# Reading a minibinder's interface with a bacterial DUF4188 protein

The starting design is a 63-residue minibinder whose three helices lie against a bacterial DUF4188 domain-containing protein. Every structure here is computed, and every effect on binding is a judgement of a predicted interface, not a measurement.

Target sequence: MATIYPGRQTARMEGSFVVFLIGVRINRLLAIKRWTSVTRSMGPMLRELYAQPDLGFLHAETSLAWRGVTMIQYWRSFEHLHAYAHARDKAHLPAWAAFNRNVGSDGSVGIWHETYAVNPGQFETVYANMPRWGLAAAGEQVPATGKRNDAKSRMAAPLD

Starting design: MSEKSRKLVESIMRLFREEYKSADPNDPDDMIVTALLESDMREAKRLYASGTDAQVEEFLNFS

This is the structural model for those sequences.
Amino acid sequence: MATIYPGRQTARMEGSFVVFLIGVRINRLLAIKRWTSVTRSMGPMLRELYAQPDLGFLHAETSLAWRGVTMIQYWRSFEHLHAYAHARDKAHLPAWAAFNRNVGSDGSVGIWHETYAVNPGQFETVYANMPRWGLAAAGEQVPATGKRNDAKSRMAAPLD
Amino acid sequence: MSEKSRKLVESIMRLFREEYKSADPNDPDDMIVTALLESDMREAKRLYASGTDAQVEEFLNFS
Repeated sequence: MATIYPGRQTARMEGSFVVFLIGVRINRLLAIKRWTSVTRSMGPMLRELYAQPDLGFLHAETSLAWRGVTMIQYWRSFEHLHAYAHARDKAHLPAWAAFNRNVGSDGSVGIWHETYAVNPGQFETVYANMPRWGLAAAGEQVPATGKRNDAKSRMAAPLD
Repeated sequence: MSEKSRKLVESIMRLFREEYKSADPNDPDDMIVTALLESDMREAKRLYASGTDAQVEEFLNFS
């Protein structure tokens, strides 16, 4: 059961981090075994990531939409993310490798990702009447008051 | 909607139901695939009840 935090909250993050967006699109609904096998790998991956904080994984948010799944992942660094992705190539046939093998070139399932390295001074957040979510769940949640009262001030990355 | 479109939607709903049976809705590892199958089934049911041929083509991604 999610706790809702009334009023405005914001995320506080020490140092740099990485936002990793990854998603799956069902291009052909009749290719049911192909797209269900890809999406079935995502649950166990999340369980493993949350169980092992040394991997550098911080938090994920999963969104379901018509014909697809998008996941926002927060990571300590690009090096952590890169090491995780390569460590699983042979042992577990990660979703990327399975996509290439199962889909061939017929286009039944689309897979994409985008990686953004973020430094202090390059982000601001606000959450109103939300559960702890996104970057605030990956890091620390604090009230959006005082030095965090407006977007420009939050972007300046106050330390107190 | 045409008989062809109606039978196509019936077929895909049948396939979704069979695939749903192989997933365990109480297993957290199947949460994502189960939710996606449920979402697709809801859209299929909507199209079966009141869809147009064009909407069925978009649903199946046939051109």

On binder helix 1, I12, L15 and F16 meet a hydrophobic patch formed by target L29, L30, I32 and W35, while binder E19 and S22 reach polar residues nearby. Helix 2 opens with the acids D29 and D30, which pair with target R47 and R40 respectively. It then lays binder I32, V33, A35, L36 and L37 across a target helix and the neighbouring strands. Helix 3 brings binder E58 and F59 to the target loops carrying L29, W66 and R67.

Each variant is made from, and compared with, the best design so far, called the current lead. At first this is the starting design.

## 1. E19F

How does E19F, on helix 1, alter the way the binder recognises the target?

Result: Predicted recognition worsens sharply, and the change is dropped. Binder E19 forms salt bridges with target K33 and R40, hydrogen bonds to target T36 and rests against target I32. Phenylalanine offers neither a charge nor a hydrogen-bonding group, which probably makes it a poor partner for this basic patch. The variant cannot be placed reliably on the target, so its contacts are unknown.

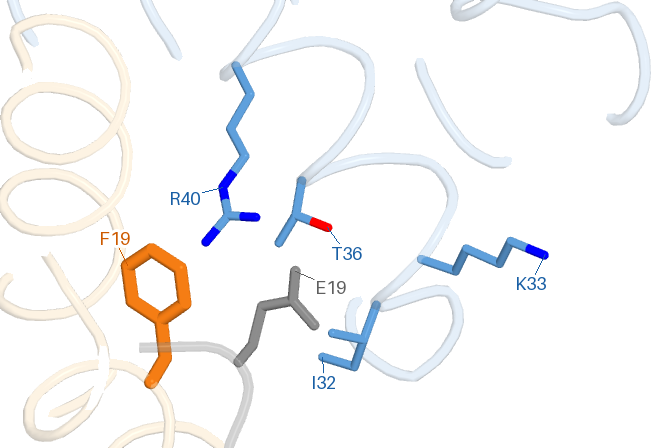
E19F, with the old side chain in gray, the new one in orange, and target I32, K33, T36 and R40 in blue. Only one of the repeated predictions is pictured each time, with dashes for its possible hydrogen bonds; the text goes by what most predictions agree on, which may be fewer bonds.

## 2. F16D

Does F16D, also on helix 1, favour binding or disfavour it?

Result: Neither, the prediction suggests, so the current lead stays. Binder F16 lies against target L29, I32 and W35, whereas aspartate only grazes I32 and W35. Binder L36 also loses touch with target I26. Putting a charge beside a hydrophobic patch is usually costly, so the tie suggests that the ring contributes less than its contacts imply.

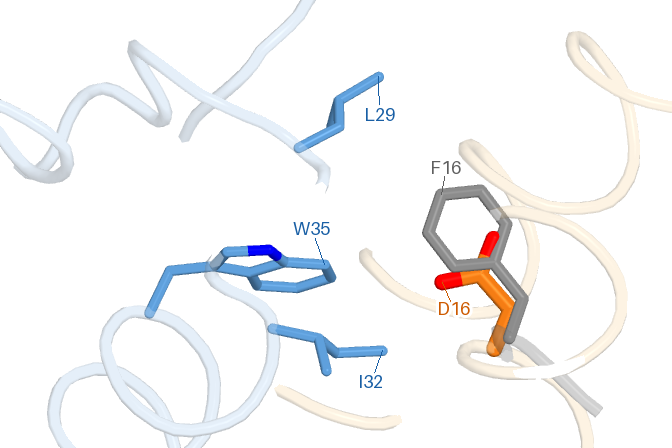
F16D beside target L29, I32 and W35.

## 3. L36N

Does L36N, on helix 2, leave the design binding better or worse than the current lead?

Result: Worse, as modelled, and leucine is kept. Binder L36 nestles among target I26, W35 and V69, where helix and strands come together. Asparagine is similar in size but polar, and these hydrophobic neighbours would probably leave its amide short of hydrogen bonds. The variant has no dependable pose against which to check that idea.

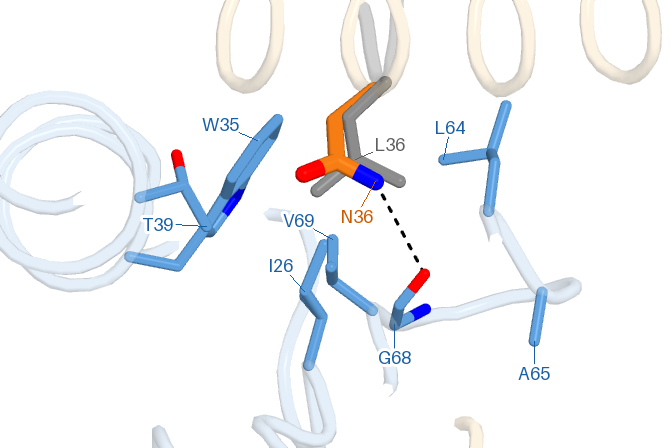
L36N among target residues including I26, W35, T39 and V69.

## 4. D29L

What does D29L, at the start of helix 2, do to the binder's affinity for the target?

Result: It lowers the predicted affinity and is set aside. Binder D29 sits against target P44 and forms a salt bridge with target R47. Leucine cannot pair with arginine in this way, a likely reason for the decline, although how the variant sits is uncertain.

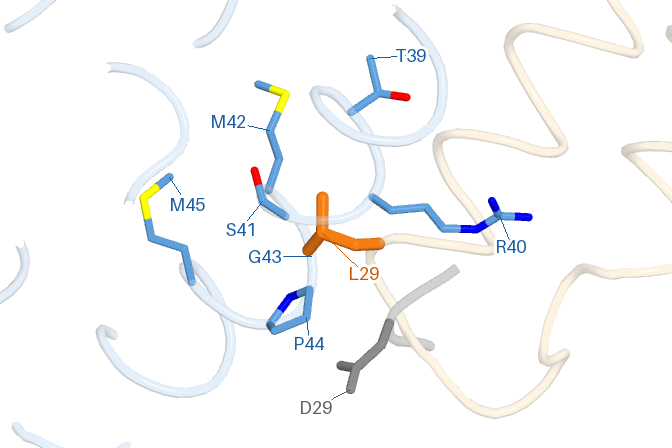
D29L laid onto the earlier design's pose, with the target stretch from T39 to M45.

## 5. E19Q

How does E19Q affect the binder's recognition of the target?

Result: Computed recognition worsens, so glutamate stays. Glutamine keeps the shape of binder E19 and can still hydrogen bond, but it has no charge to pair with target K33 and R40. No trustworthy pose emerges. Taken with the larger loss for E19F, this suggests that the charge matters and that a polar side chain of similar shape makes up only part of the difference.

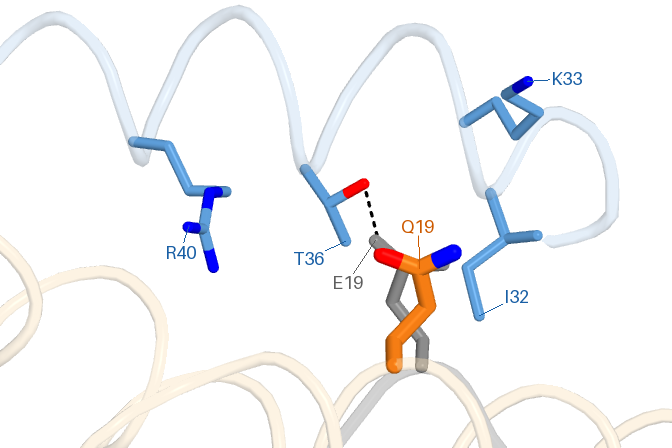
E19Q with target I32, K33, T36 and R40.

## 6. E43S

Is binding favoured or disfavoured by E43S, farther along helix 2?

Result: Apparently neither; predicted binding is about level, and the change is not carried forward. Binder E43 leans on target W66, which the shorter serine hardly reaches. This particular contact seems to add little.

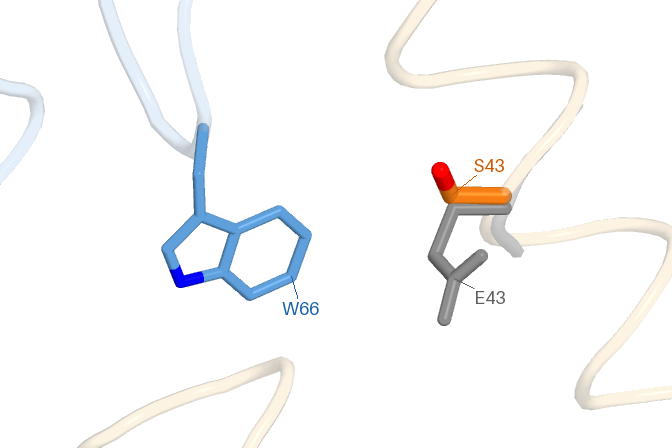
E43S next to target W66.

## 7. S22D

With S22D at the end of helix 1, does the design bind better or worse than the current lead?

Result: Neither; modelled binding looks about equal, and serine remains. Binder S22 hydrogen bonds to target R40, while aspartate only brushes target K33 and R40. An acid near basic residues looks attractive, but no salt bridge forms. The original hydrogen bond may be dispensable, or a loose charge attraction may offset its loss.

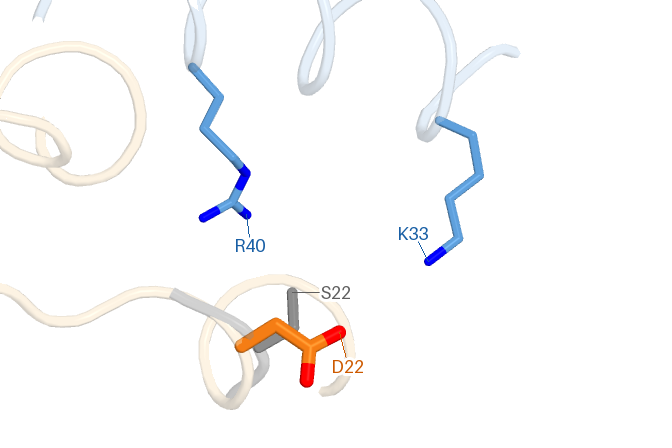
S22D near target K33 and R40.

## 8. F62P

What does F62P, in the binder's C-terminal loop, do to affinity?

Result: It raises the predicted affinity, and this variant becomes the current lead. Binder F62 has no consistent contact with the target, but proline settles against target R67. Binder I32 also picks up target T39. Proline restricts the backbone, so it may steady the tail in a position that suits the target loop.

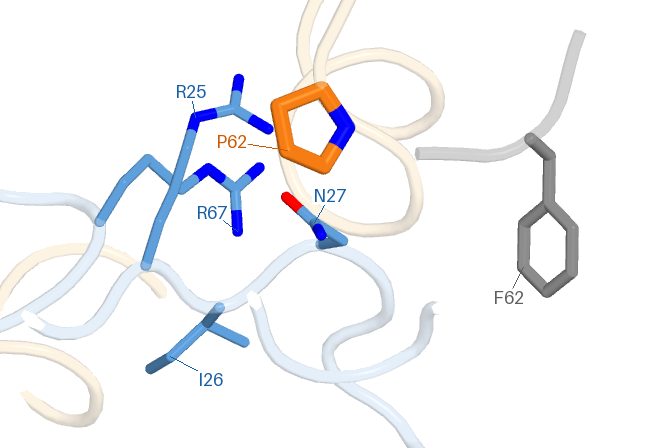
F62P, with the old binder laid onto the new pose, beside target R25, I26, N27 and R67.

## 9. I32V

How does I32V, on binder helix 2, alter recognition of the target?

Result: Recognition is predicted to worsen, and isoleucine is retained. Binder I32 reaches from target T39 and M42 in a helix to T62 and V69 in the strands. Valine, one carbon smaller, holds only M42 and V69. Both side chains are hydrophobic and beta-branched, so reach is the likely difference.

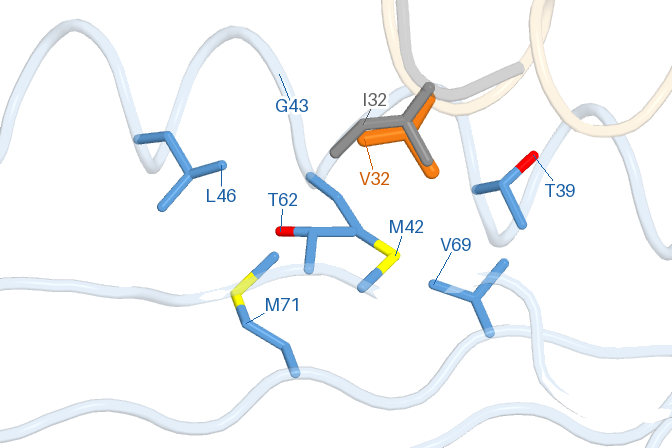
Binder I32V among target residues including T39, M42, T62 and V69.

## 10. V33Q

Does V33Q, at the next position on helix 2, favour binding or disfavour it?

Result: It disfavours binding in the prediction and is dropped. Like valine, glutamine lies against target T36, T39 and R40, and it adds hydrogen bonds to T39 and the backbone of R40. Despite some gains elsewhere, binder I32 loses target T39 and binder L37 loses target T36. The new bonds may not repay the disturbed packing and the cost of taking an amide out of water.

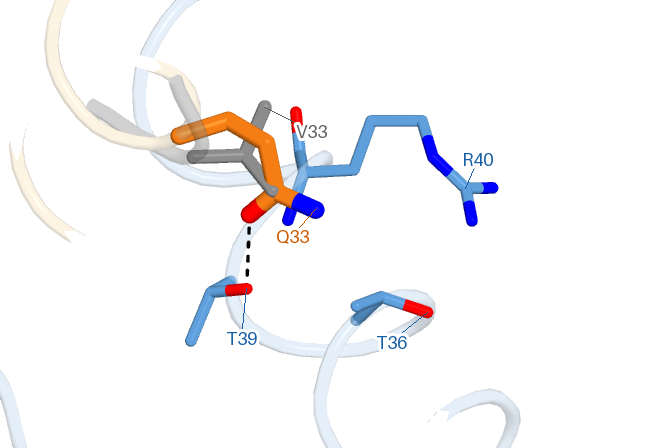
V33Q with target T36, T39 and R40.

## 11. A23Y

Does A23Y, in the loop after helix 1, leave binding better or worse than in the current lead?

Result: Far better, by prediction, and it joins F62P in the current lead. Binder A23 scarcely reaches target R40. Tyrosine lies against target T36 and R40 and hydrogen bonds to T36, while binder D30 gains packing against R40. A broad ring with a polar tip appears well suited to this arginine and threonine surface, enough to outweigh the loss of binder E19's salt bridge with target R40.

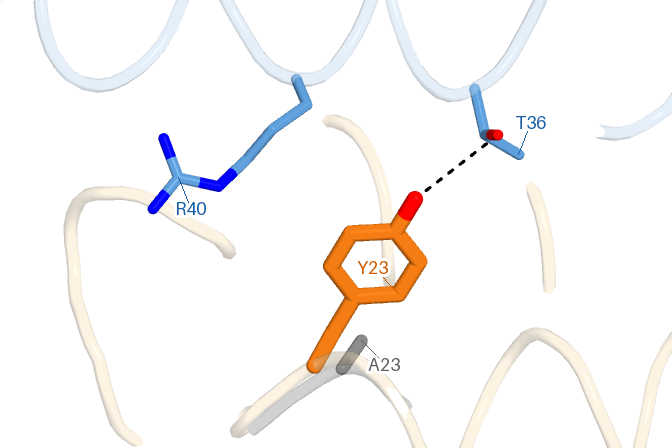
A23Y beside target T36 and R40.

## 12. F59L

What happens to affinity with F59L, on helix 3?

Result: Computed affinity falls, so phenylalanine stays. In the current lead, binder F59 touches target L29 and R67; leucine touches L29 and W66. Binder L15 and D40 gain contacts, but binder I12 and L60 let go of target L30, and L60 loses its backbone hydrogen bond with target L29. The smaller side chain may seat helix 3 less well between the target loops.

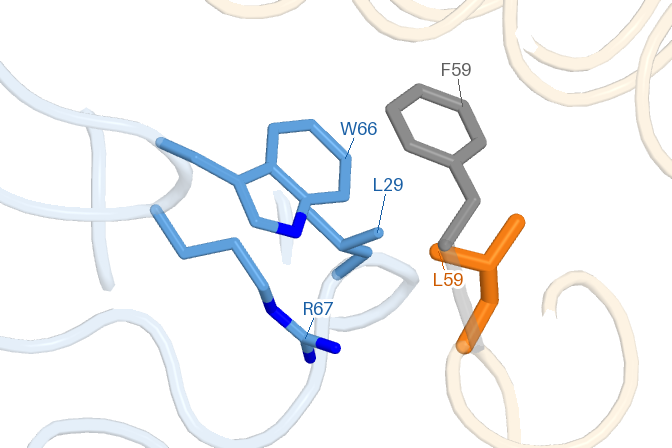
F59L with target L29, W66 and R67.

## 13. Y23R

How does Y23R alter the way the binder recognises its target?

Result: Modelled recognition becomes far worse, and tyrosine is kept. The packing and hydrogen bond of binder Y23 disappear, and arginine puts a positive charge close to target R40. Repulsion probably compounds the lost contacts. Alongside the result for alanine, this suggests that the position needs suitable chemistry as well as length.

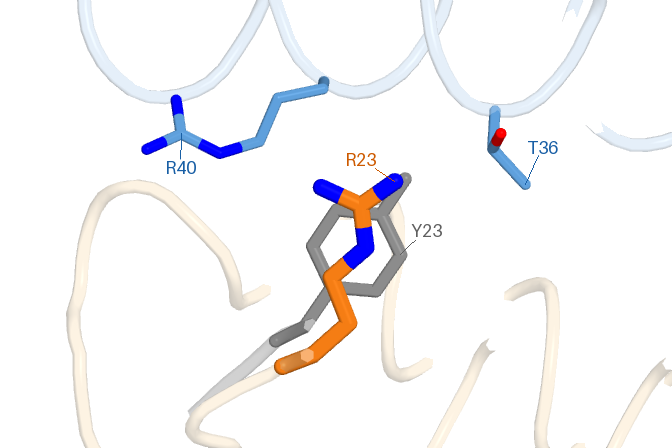
Y23R near target T36 and R40.

## 14. S39R

Does S39R, on helix 2, work for binding or against it?

Result: Neither, it seems from the prediction, and the current lead is unchanged. Binder S39 only skims target L64. Arginine rests on that leucine and hydrogen bonds to the backbone of target A65. The added contacts bring no clear benefit, perhaps because holding a long, flexible side chain still has its own cost.

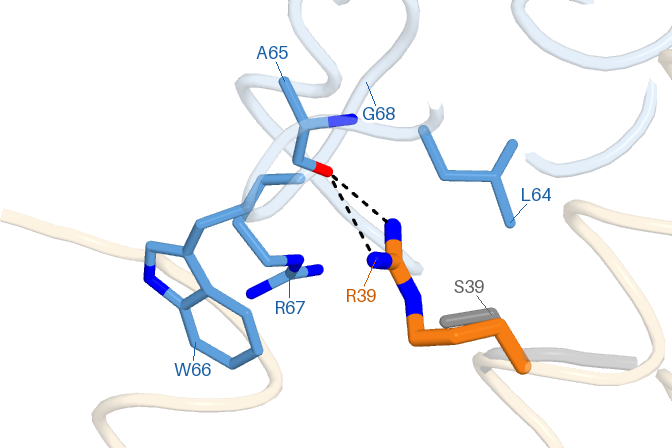
S39R alongside target L64, A65, W66, R67 and G68.

## 15. F16I

Is binding better or worse than in the current lead with F16I, on helix 1?

Result: Better, as computed, and the change enters the current lead. Binder F16 contacts target L29, I32 and W35, yet isoleucine only grazes target I32, so the local contacts do not explain the gain. Elsewhere, binder L36 trades target L64 for W66, binder L37 gains target I32 and binder S39 gains target A65, while binder I12 and F59 lose some packing. Removing the ring may let helix 2 settle differently. F16D, tested in an earlier design, may have only tied because its charge cancelled a similar benefit.

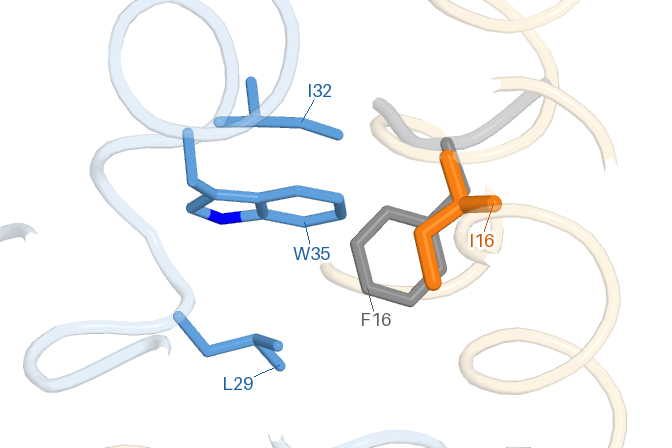
F16I beside target L29, I32 and W35.

## 16. D29T

What does D29T do to the binder's affinity?

Result: It lowers the expected affinity, and aspartate remains. Threonine still lies against target P44 and R47 and adds G43, but binder D29's salt bridge with R47 is gone. Binder D27 pairs with that arginine instead, while binder Y23, L36 and S39 lose packing. Together with D29L, this points to a preference for an acid at position 29 itself.

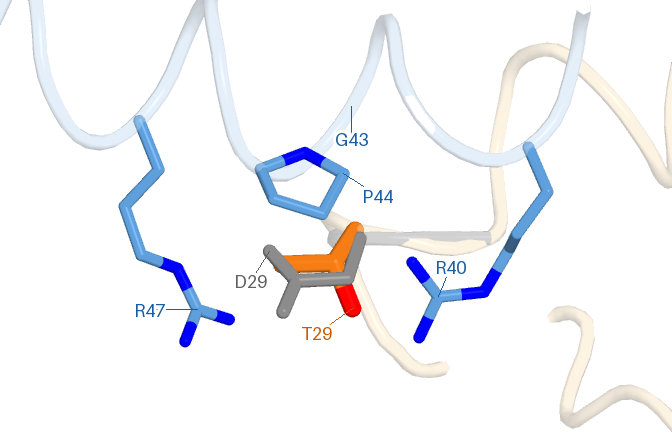
D29T with target R40, G43, P44 and R47.

## 17. F59A

How does F59A, on helix 3, affect recognition of the target?

Result: Predicted recognition worsens greatly, and the change is dropped. Binder F59 now spans target L29 and W66. Alanine keeps W66 and makes a backbone hydrogen bond to target R67, but no longer reaches L29. Binder I12 and L60 gain contacts, while D29, L36 and L37 on helix 2 lose some. With leucine worse and alanine far worse, bulk between these target loops appears important.

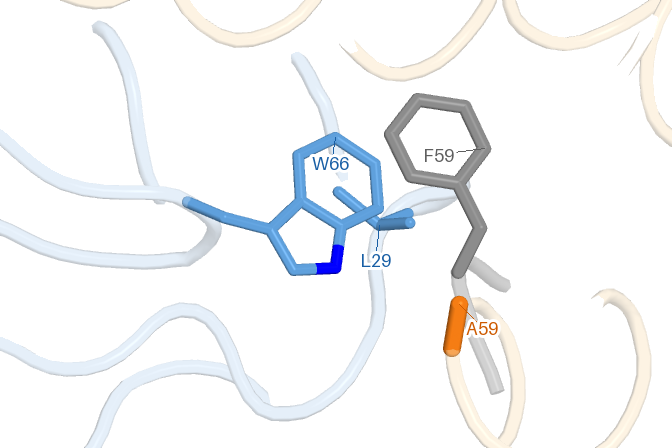
F59A beside target L29 and W66.

## The final design and what the target wants

The best design overall carries F16I, A23Y and F62P. Its predicted binding is far better than that of the starting design, and its interface is modelled with confidence.

Final design: MSEKSRKLVESIMRLIREEYKSYDPNDPDDMIVTALLESDMREAKRLYASGTDAQVEEFLNPS

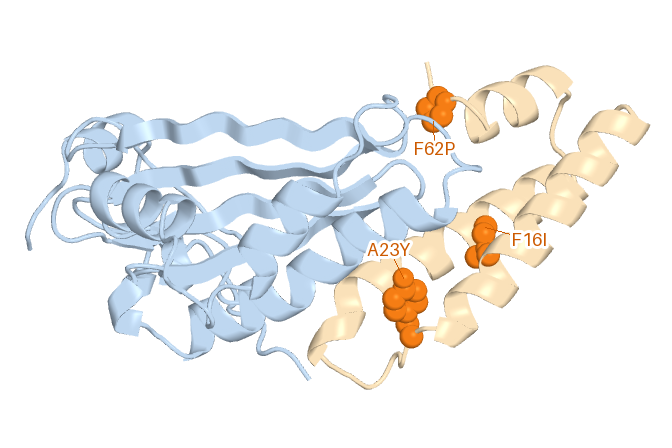
The whole final complex, with the target in pale blue, the binder in pale orange and the side chains changed by F16I, A23Y and F62P as orange spheres.

The predictions favour a hydrophobic centre on binder helix 2: isoleucine at 32 to reach from the target's helix to its strands, compact valine at 33, and leucine at 36 against target I26, W35 and V69. Beside this centre they favour acids, with binder E19 facing target K33 and binder D29 facing target R47. Binder D30 also pairs with target R40, though no variant tests it.

Around these positions, the predictions prefer tyrosine at binder 23 against target T36 and R40, a large aromatic at 59 between target L29 and W66, and proline at 62 beside target R67. Binder 16 does better with isoleucine than with phenylalanine, while the changes tried at 22, 39 and 43 make little difference.

The changes to avoid, on these predictions, are removing the charge at binder 19 or 29, putting polar amides at 33 or 36, shrinking 32 or 59, and placing a positive charge at 23 next to target R40.